# A nanobody against a Methanoregula response regulator

The nanobody covered a surface made of a short strand and the helices on either side of it, where exposed hydrophobic side chains lay among charged ones. The target was a response regulator from Methanoregula sp., possibly just one domain of the protein. All structures and binding effects here were model predictions, and experiments might show otherwise.

Target sequence: MIAPLKVFFLEDDQQMAELLDLRLKQMGYHVCGKANNVEAAVSSIQECKPDIALIDIELQGQNDGLAIGDYLLNNTDIPFVYMTGHDEAKILEMARRTVPDGYLLKPFDDRQLRVAVEMAMRRG

Starting nanobody: QVQLVESGGGLAKPGGSLRLSCVATGTIFRIIYMGWYRQAPGKDRELVAEIASDGETYYADSVKGRFTISRDDAKNAVYLQMSDLKSEDTAVYYCNIIPGPDPDSPGVFFAYWGQGTRVTVSS

Numbering ran sequentially along each chain and followed no antibody scheme. The binder's CDR3 lay along the target's strand, Gly102 to Leu105, and reached the helix bearing Gln112 and Arg123. CDR1, CDR2 and part of the framework met the target's other helix, around Glu88 to Arg96. Each design was made by mutating the binder in the working design, the best one so far, and was compared with it.

## Isoleucine 98 to leucine and alanine 111 to asparagine

Once these CDR3 mutations were made, the binder was predicted to grip the target more tightly. Asn111 kept alanine's backbone hydrogen bonds to the target's Asp101 and Arg123, added one to the Pro100 backbone and lay against Val99. Leu98 only grazed the target's Ile91, whereas isoleucine had rested on Tyr103. The added hydrogen bond was a plausible source of the gain, but neither mutation was tested alone. Both entered the working design.

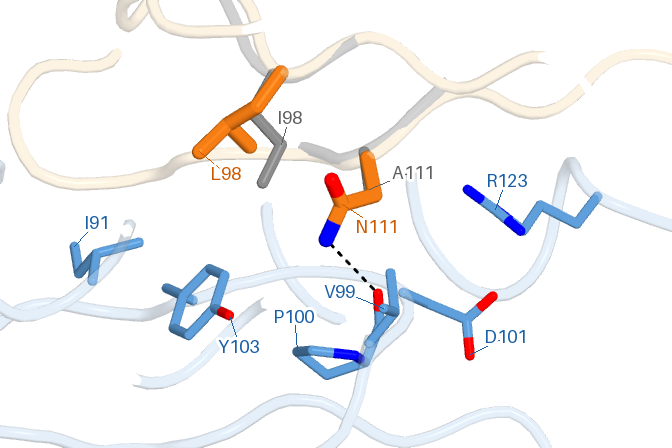
Alanine 111 to asparagine and isoleucine 98 to leucine, with old side chains gray, new ones orange and the target's Ile91, Val99, Pro100, Asp101, Tyr103 and Arg123 blue. In every panel, a dashed line is a polar contact in that particular model; the description keeps to bonds found in a majority of the models.

## Valine 108 to alanine

With this CDR3 mutation, the binder was expected to bind far less avidly, and it could not be placed reliably. Valine had nestled against the target's Gln112 and Ala116. Losing its two methyl groups probably left a gap against that helix.

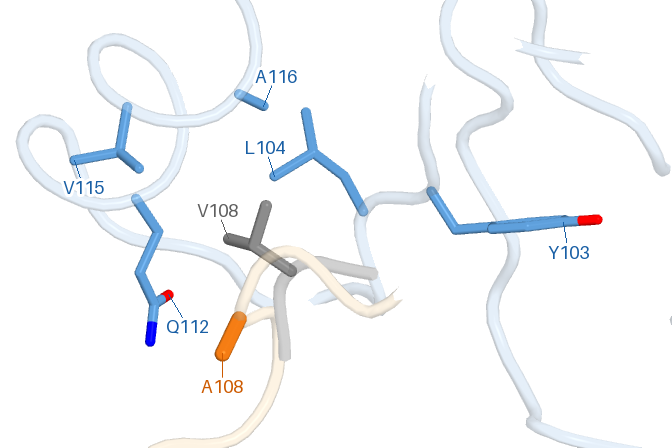
Valine 108 to alanine, with the target's Gln112, Val115 and Ala116.

## Glycine 107 to asparagine

The model suggested that this CDR3 mutation left recognition of the target essentially unchanged. Asparagine preserved glycine's backbone pairing with the target's Leu105, leaned on that residue and hydrogen-bonded to the backbone of the target's Pro107. Meanwhile the binder's Phe110 lost contact with Arg123, perhaps offsetting those gains. Glycine was retained.

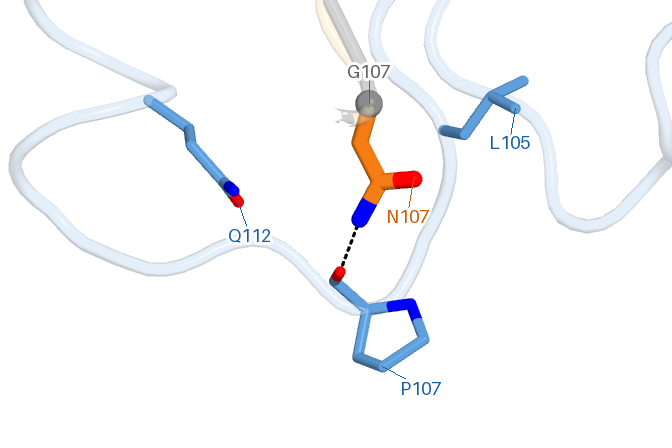
Glycine 107 to asparagine, with the target's Leu105, Pro107 and Gln112.

## Valine 108 to leucine and tyrosine 112 to serine

Once these CDR3 mutations were made, the predicted grip loosened and the binder's placement became uncertain. Valine had fitted against the target's Gln112 and Ala116, while tyrosine had merely brushed Met119 and Arg123. Leucine may have been too long for the space, but serine's effect could not be separated out. Neither was kept.

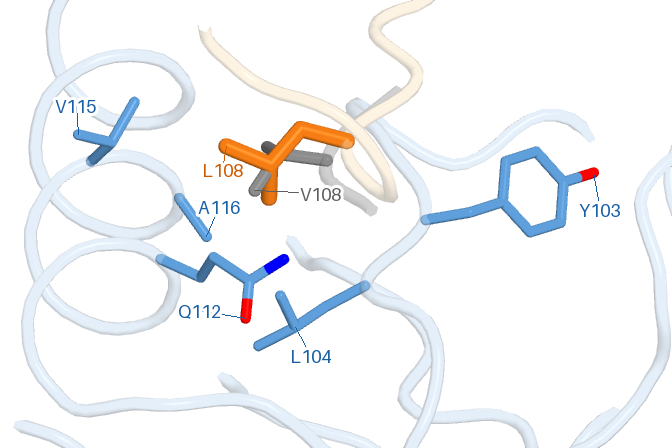
Valine 108 to leucine, with the target's Leu104, Gln112, Val115 and Ala116.

## Glycine 107 to proline

With proline here, the binder was predicted to bind much less avidly, and no dependable complex emerged. Glycine and asparagine had both paired with the backbone of the target's Leu105. Proline lacks an amide hydrogen and restricts backbone shape, so it probably disrupted that pairing.

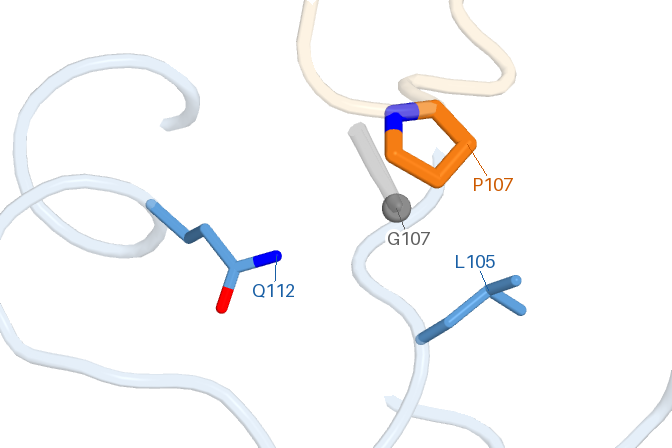
Glycine 107 to proline, laid onto the earlier design's pose, with the target's Leu105 and Gln112.

## Phenylalanine 110 to tyrosine

The model suggested that this CDR3 mutation hindered recognition. Tyrosine kept phenylalanine's contacts with the target's Asp101, Met119 and Arg123 but lost Ala120. Farther off, the binder's Tyr33 and Tyr37 gained contacts with Arg96, while Tyr33 left Ala95, Phe109 left Ile91, and Arg30 lost its salt bridge to Glu88. The hydroxyl may have fitted poorly and nudged the whole interface. Phenylalanine stayed.

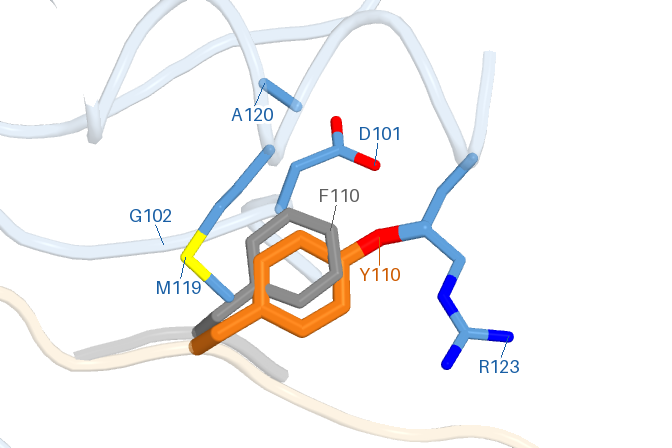
Phenylalanine 110 to tyrosine, with the target's Asp101, Met119, Ala120 and Arg123.

## Alanine 52 to tryptophan and phenylalanine 109 to methionine

Once both mutations were made, the computed grip was far looser, with no trustworthy binding arrangement. Ala52 in CDR2 had sat just within reach of the target's Leu92, and Phe109 in CDR3 had covered Glu88, Ile91, Tyr103 and Leu105. Tryptophan could have crowded the helix, though methionine might also have contributed. Both were dropped.

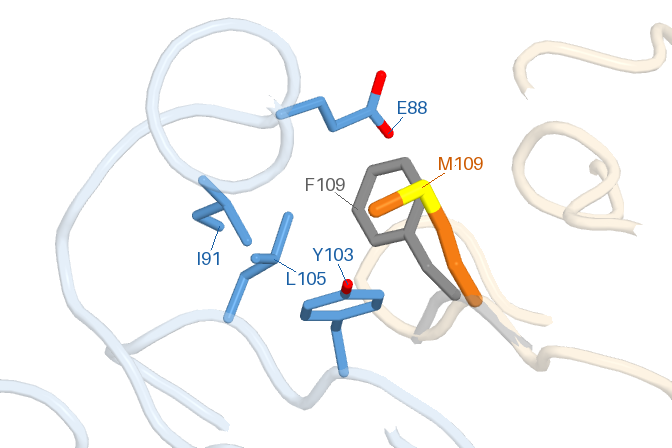
Phenylalanine 109 to methionine, with the target's Glu88, Ile91, Tyr103 and Leu105.

## Glutamate 50 to glutamine

With this CDR2 mutation, the binder was expected to bind more avidly. Glutamate had formed a salt bridge with the target's Arg96. Glutamine hydrogen-bonded to that arginine instead and also settled against Leu92. A neutral amide is cheaper to bury than a carboxylate, which may have mattered beside a hydrophobic residue. Gln50 joined the working design.

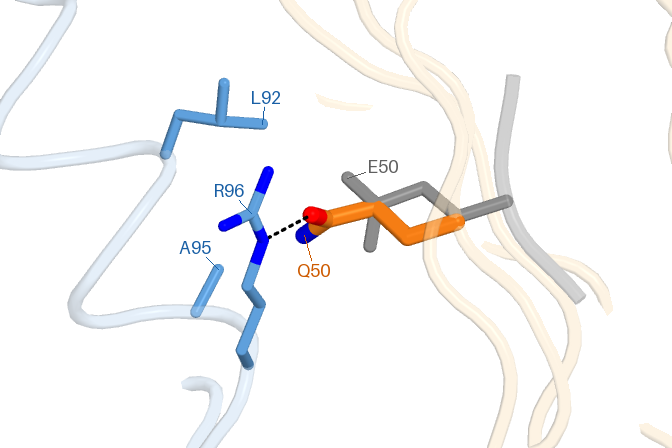
Glutamate 50 to glutamine, with the target's Leu92, Ala95 and Arg96.

## Aspartate 104 to glutamine

The model suggested that this CDR3 mutation made no real difference to recognition. Aspartate had hydrogen-bonded through its backbone to the target's Arg111, which glutamine only skimmed. Neither that bond nor the negative charge seemed to contribute much. Aspartate remained.

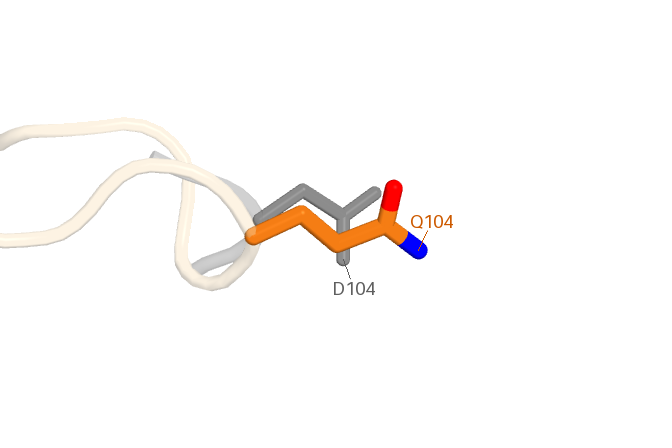
Aspartate 104 to glutamine, with no target residue close enough to be drawn.

## Alanine 52 to isoleucine

Once isoleucine was in place, the binder was predicted to hold the target more loosely. Both side chains touched the target's Leu92, so the contacts did not explain the loss. Together with the earlier design carrying tryptophan, it hinted at limited room here. Alanine was kept.

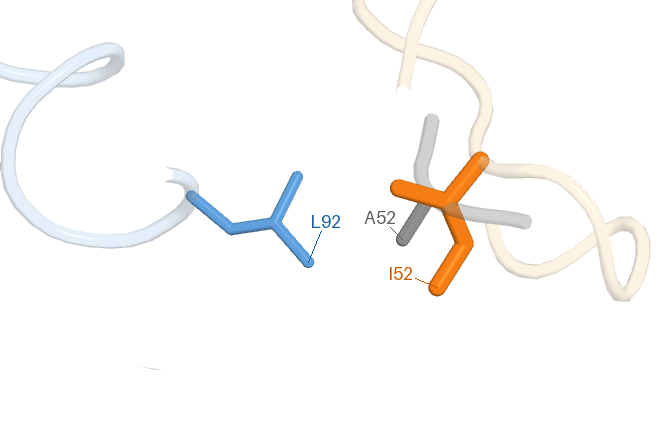
Alanine 52 to isoleucine, with the target's Leu92.

## Leucine 98 to aspartate

With this mutation, modelled binding was far less avid, and the binder's position was unresolved. In the working design, Leu98 now rested on the target's Tyr103. Aspartate would have put a charge against that ring and near Ile91, probably where water could do little to stabilize it.

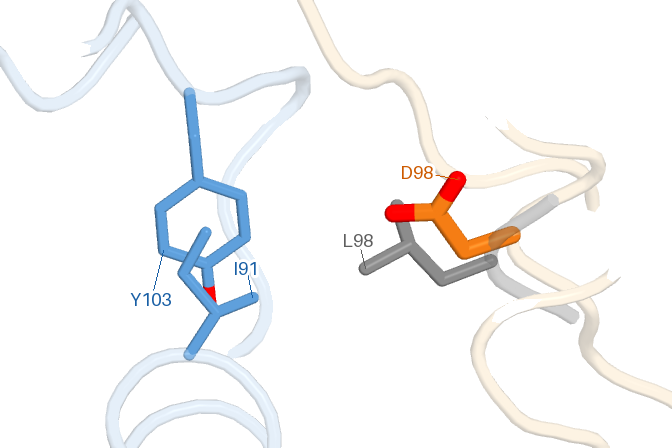
Leucine 98 to aspartate, with the target's Ile91 and Tyr103.

## Glutamine 50 to valine and asparagine 111 to tryptophan

The model suggested that this pair severely hindered recognition, and it found no convincing complex. Gln50 had hydrogen-bonded to the target's Arg96, and Asn111 to the Pro100 backbone. Valine could not supply the first bond, and tryptophan may have been too bulky beside Val99. The loss could not be assigned to either, and both were discarded.

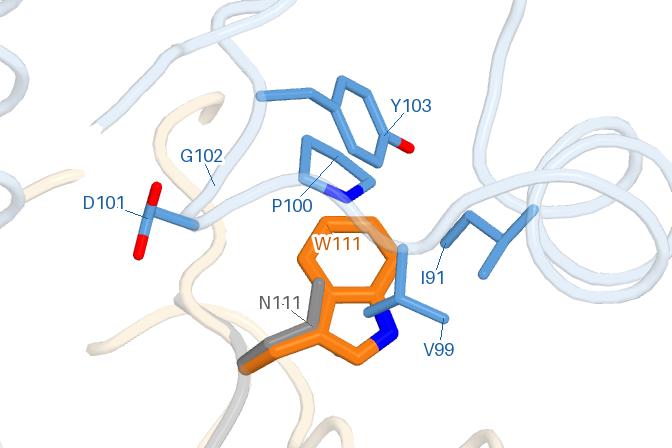
Asparagine 111 to tryptophan, with the target's Val99, Pro100, Asp101 and Tyr103.

## Asparagine 96 to methionine

Once this mutation was made at the base of CDR3, the predicted grip weakened. Methionine lay more fully against the target's Val99, which asparagine had only grazed. That extra hydrophobic contact left the decline unexplained, and asparagine stayed.

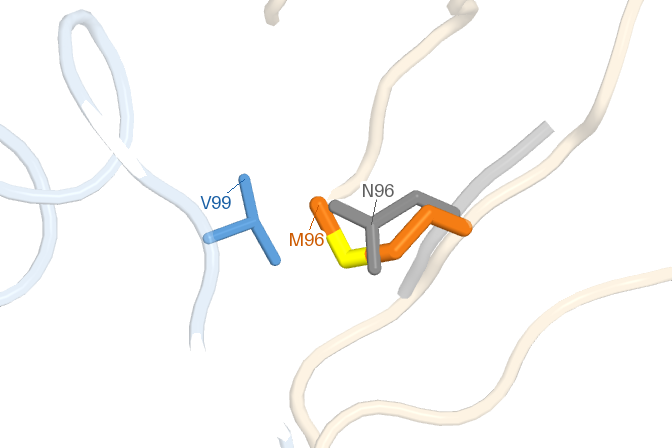
Asparagine 96 to methionine, with the target's Val99.

## Phenylalanine 109 to leucine

With leucine here, the binder was predicted to bind more avidly. It gave up phenylalanine's contacts with the target's Glu88 and Ile91 but still paired with the Tyr103 backbone and lay against Tyr103 and Leu105. The binder's Val108 also reached the target's Val115. The smaller side chain may have let CDR3 seat more closely. Leu109 was carried forward.

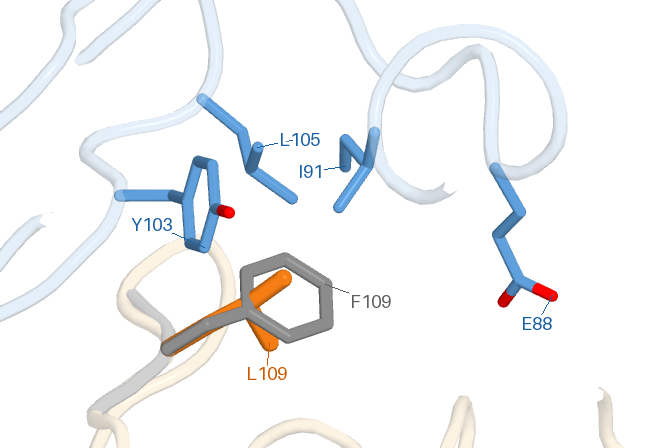
Phenylalanine 109 to leucine, with the target's Glu88, Ile91, Tyr103 and Leu105.

## Proline 106 to isoleucine and tyrosine 112 to proline

The model suggested that these CDR3 mutations greatly impaired recognition, leaving the binding mode in doubt. Pro106 had made a backbone hydrogen bond to the target's Gln112, and Tyr112 had lightly touched Met119 and Arg123. Removing one proline and adding another probably reshaped the loop, though either change might have sufficed. Neither was adopted.

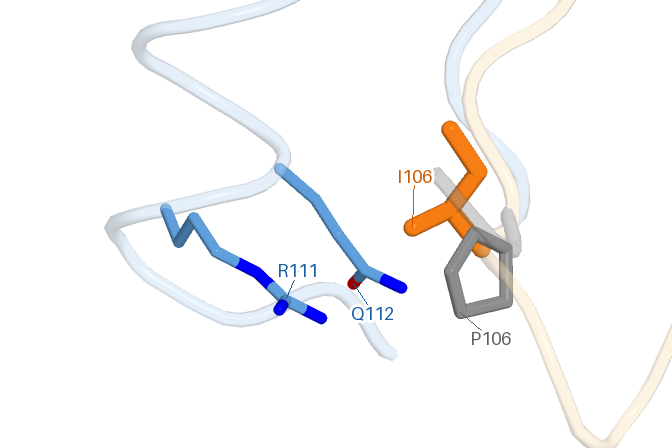
Proline 106 to isoleucine, with the target's Arg111 and Gln112.

## Valine 108 to glycine and leucine 109 to arginine

Once these mutations were made, the binder was predicted to grip much more loosely, in a shifted pose. Glycine lost valine's contacts with the target's Gln112, Val115 and Ala116. Arginine kept Tyr103 but lost Leu105. The binder's Tyr33 lost its hold on Leu92 and Tyr103, and new contacts, including a salt bridge from its Asp54 to Arg96, did not compensate. The earlier alanine result made glycine a likely cause, without clearing arginine. Both were rejected.

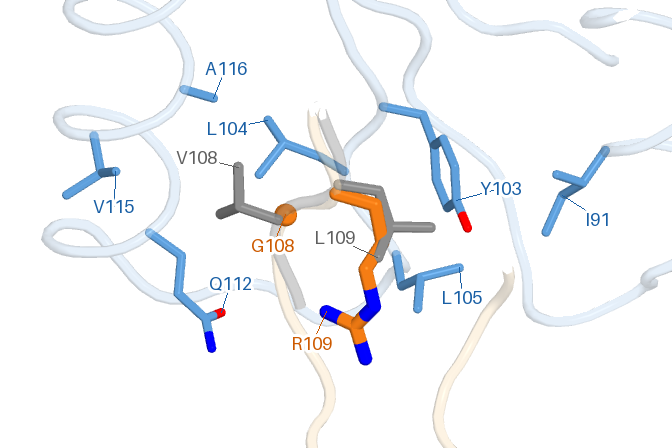
Valine 108 to glycine and leucine 109 to arginine, with the target's Tyr103, Leu105, Gln112, Val115 and Ala116.

## Tyrosine 33 to leucine

With this CDR1 mutation, the binder was expected to bind less avidly. Tyrosine had spanned the target's Ile91, Leu92 and Ala95 and hydrogen-bonded to Tyr103, whereas leucine reached only Leu92. The binder's Gln50 also lost its contacts with Leu92 and Arg96, suggesting that the ring supported its neighbor. Tyrosine was retained.

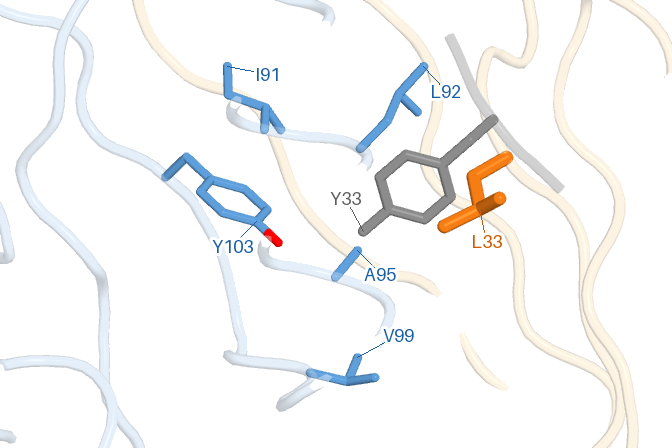
Tyrosine 33 to leucine, with the target's Ile91, Leu92, Ala95 and Tyr103.

## The resulting design

The best design combined glutamate 50 to glutamine, isoleucine 98 to leucine, phenylalanine 109 to leucine and alanine 111 to asparagine. It was predicted to bind far better than the starting nanobody, with moderate confidence in its interface.

Final sequence: QVQLVESGGGLAKPGGSLRLSCVATGTIFRIIYMGWYRQAPGKDRELVAQIASDGETYYADSVKGRFTISRDDAKNAVYLQMSDLKSEDTAVYYCNILPGPDPDSPGVLFNYWGQGTRVTVSS

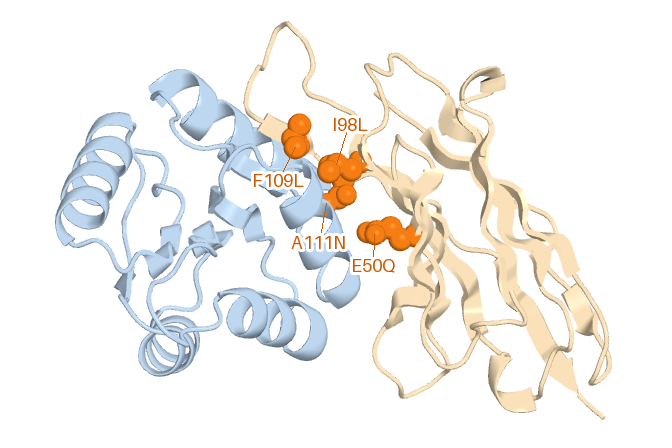
The whole final complex, with the target pale blue, the binder pale orange and the side chains that differ from the start as orange spheres.

## What this target wanted from a binder

The predictions favored a CDR3 whose backbone paired with the target's Asp101, Tyr103 and Leu105 through binder positions 111, 109 and 107. Along that stretch they preferred closely fitting hydrophobic side chains: valine at 108 against the target's Val115 and Ala116, leucine at 109 against Tyr103 and Leu105, and phenylalanine at 110 against Met119. Asparagine at 111 and leucine at 98 were favored as a pair.

Against the target's other helix, the model favored tyrosine at binder position 33, neutral glutamine at 50 beside Leu92 and Arg96, and a small residue at 52. It tolerated glutamine at 104 and asparagine at 107.

The clearest predicted liabilities in the binder were a smaller side chain at 108, proline at 107 and aspartate at 98. Leucine at 33, isoleucine at 52, methionine at 96 and tyrosine at 110 were also disfavored. Overall, the predictions rewarded fit and intact backbone pairing more than added bulk or charge.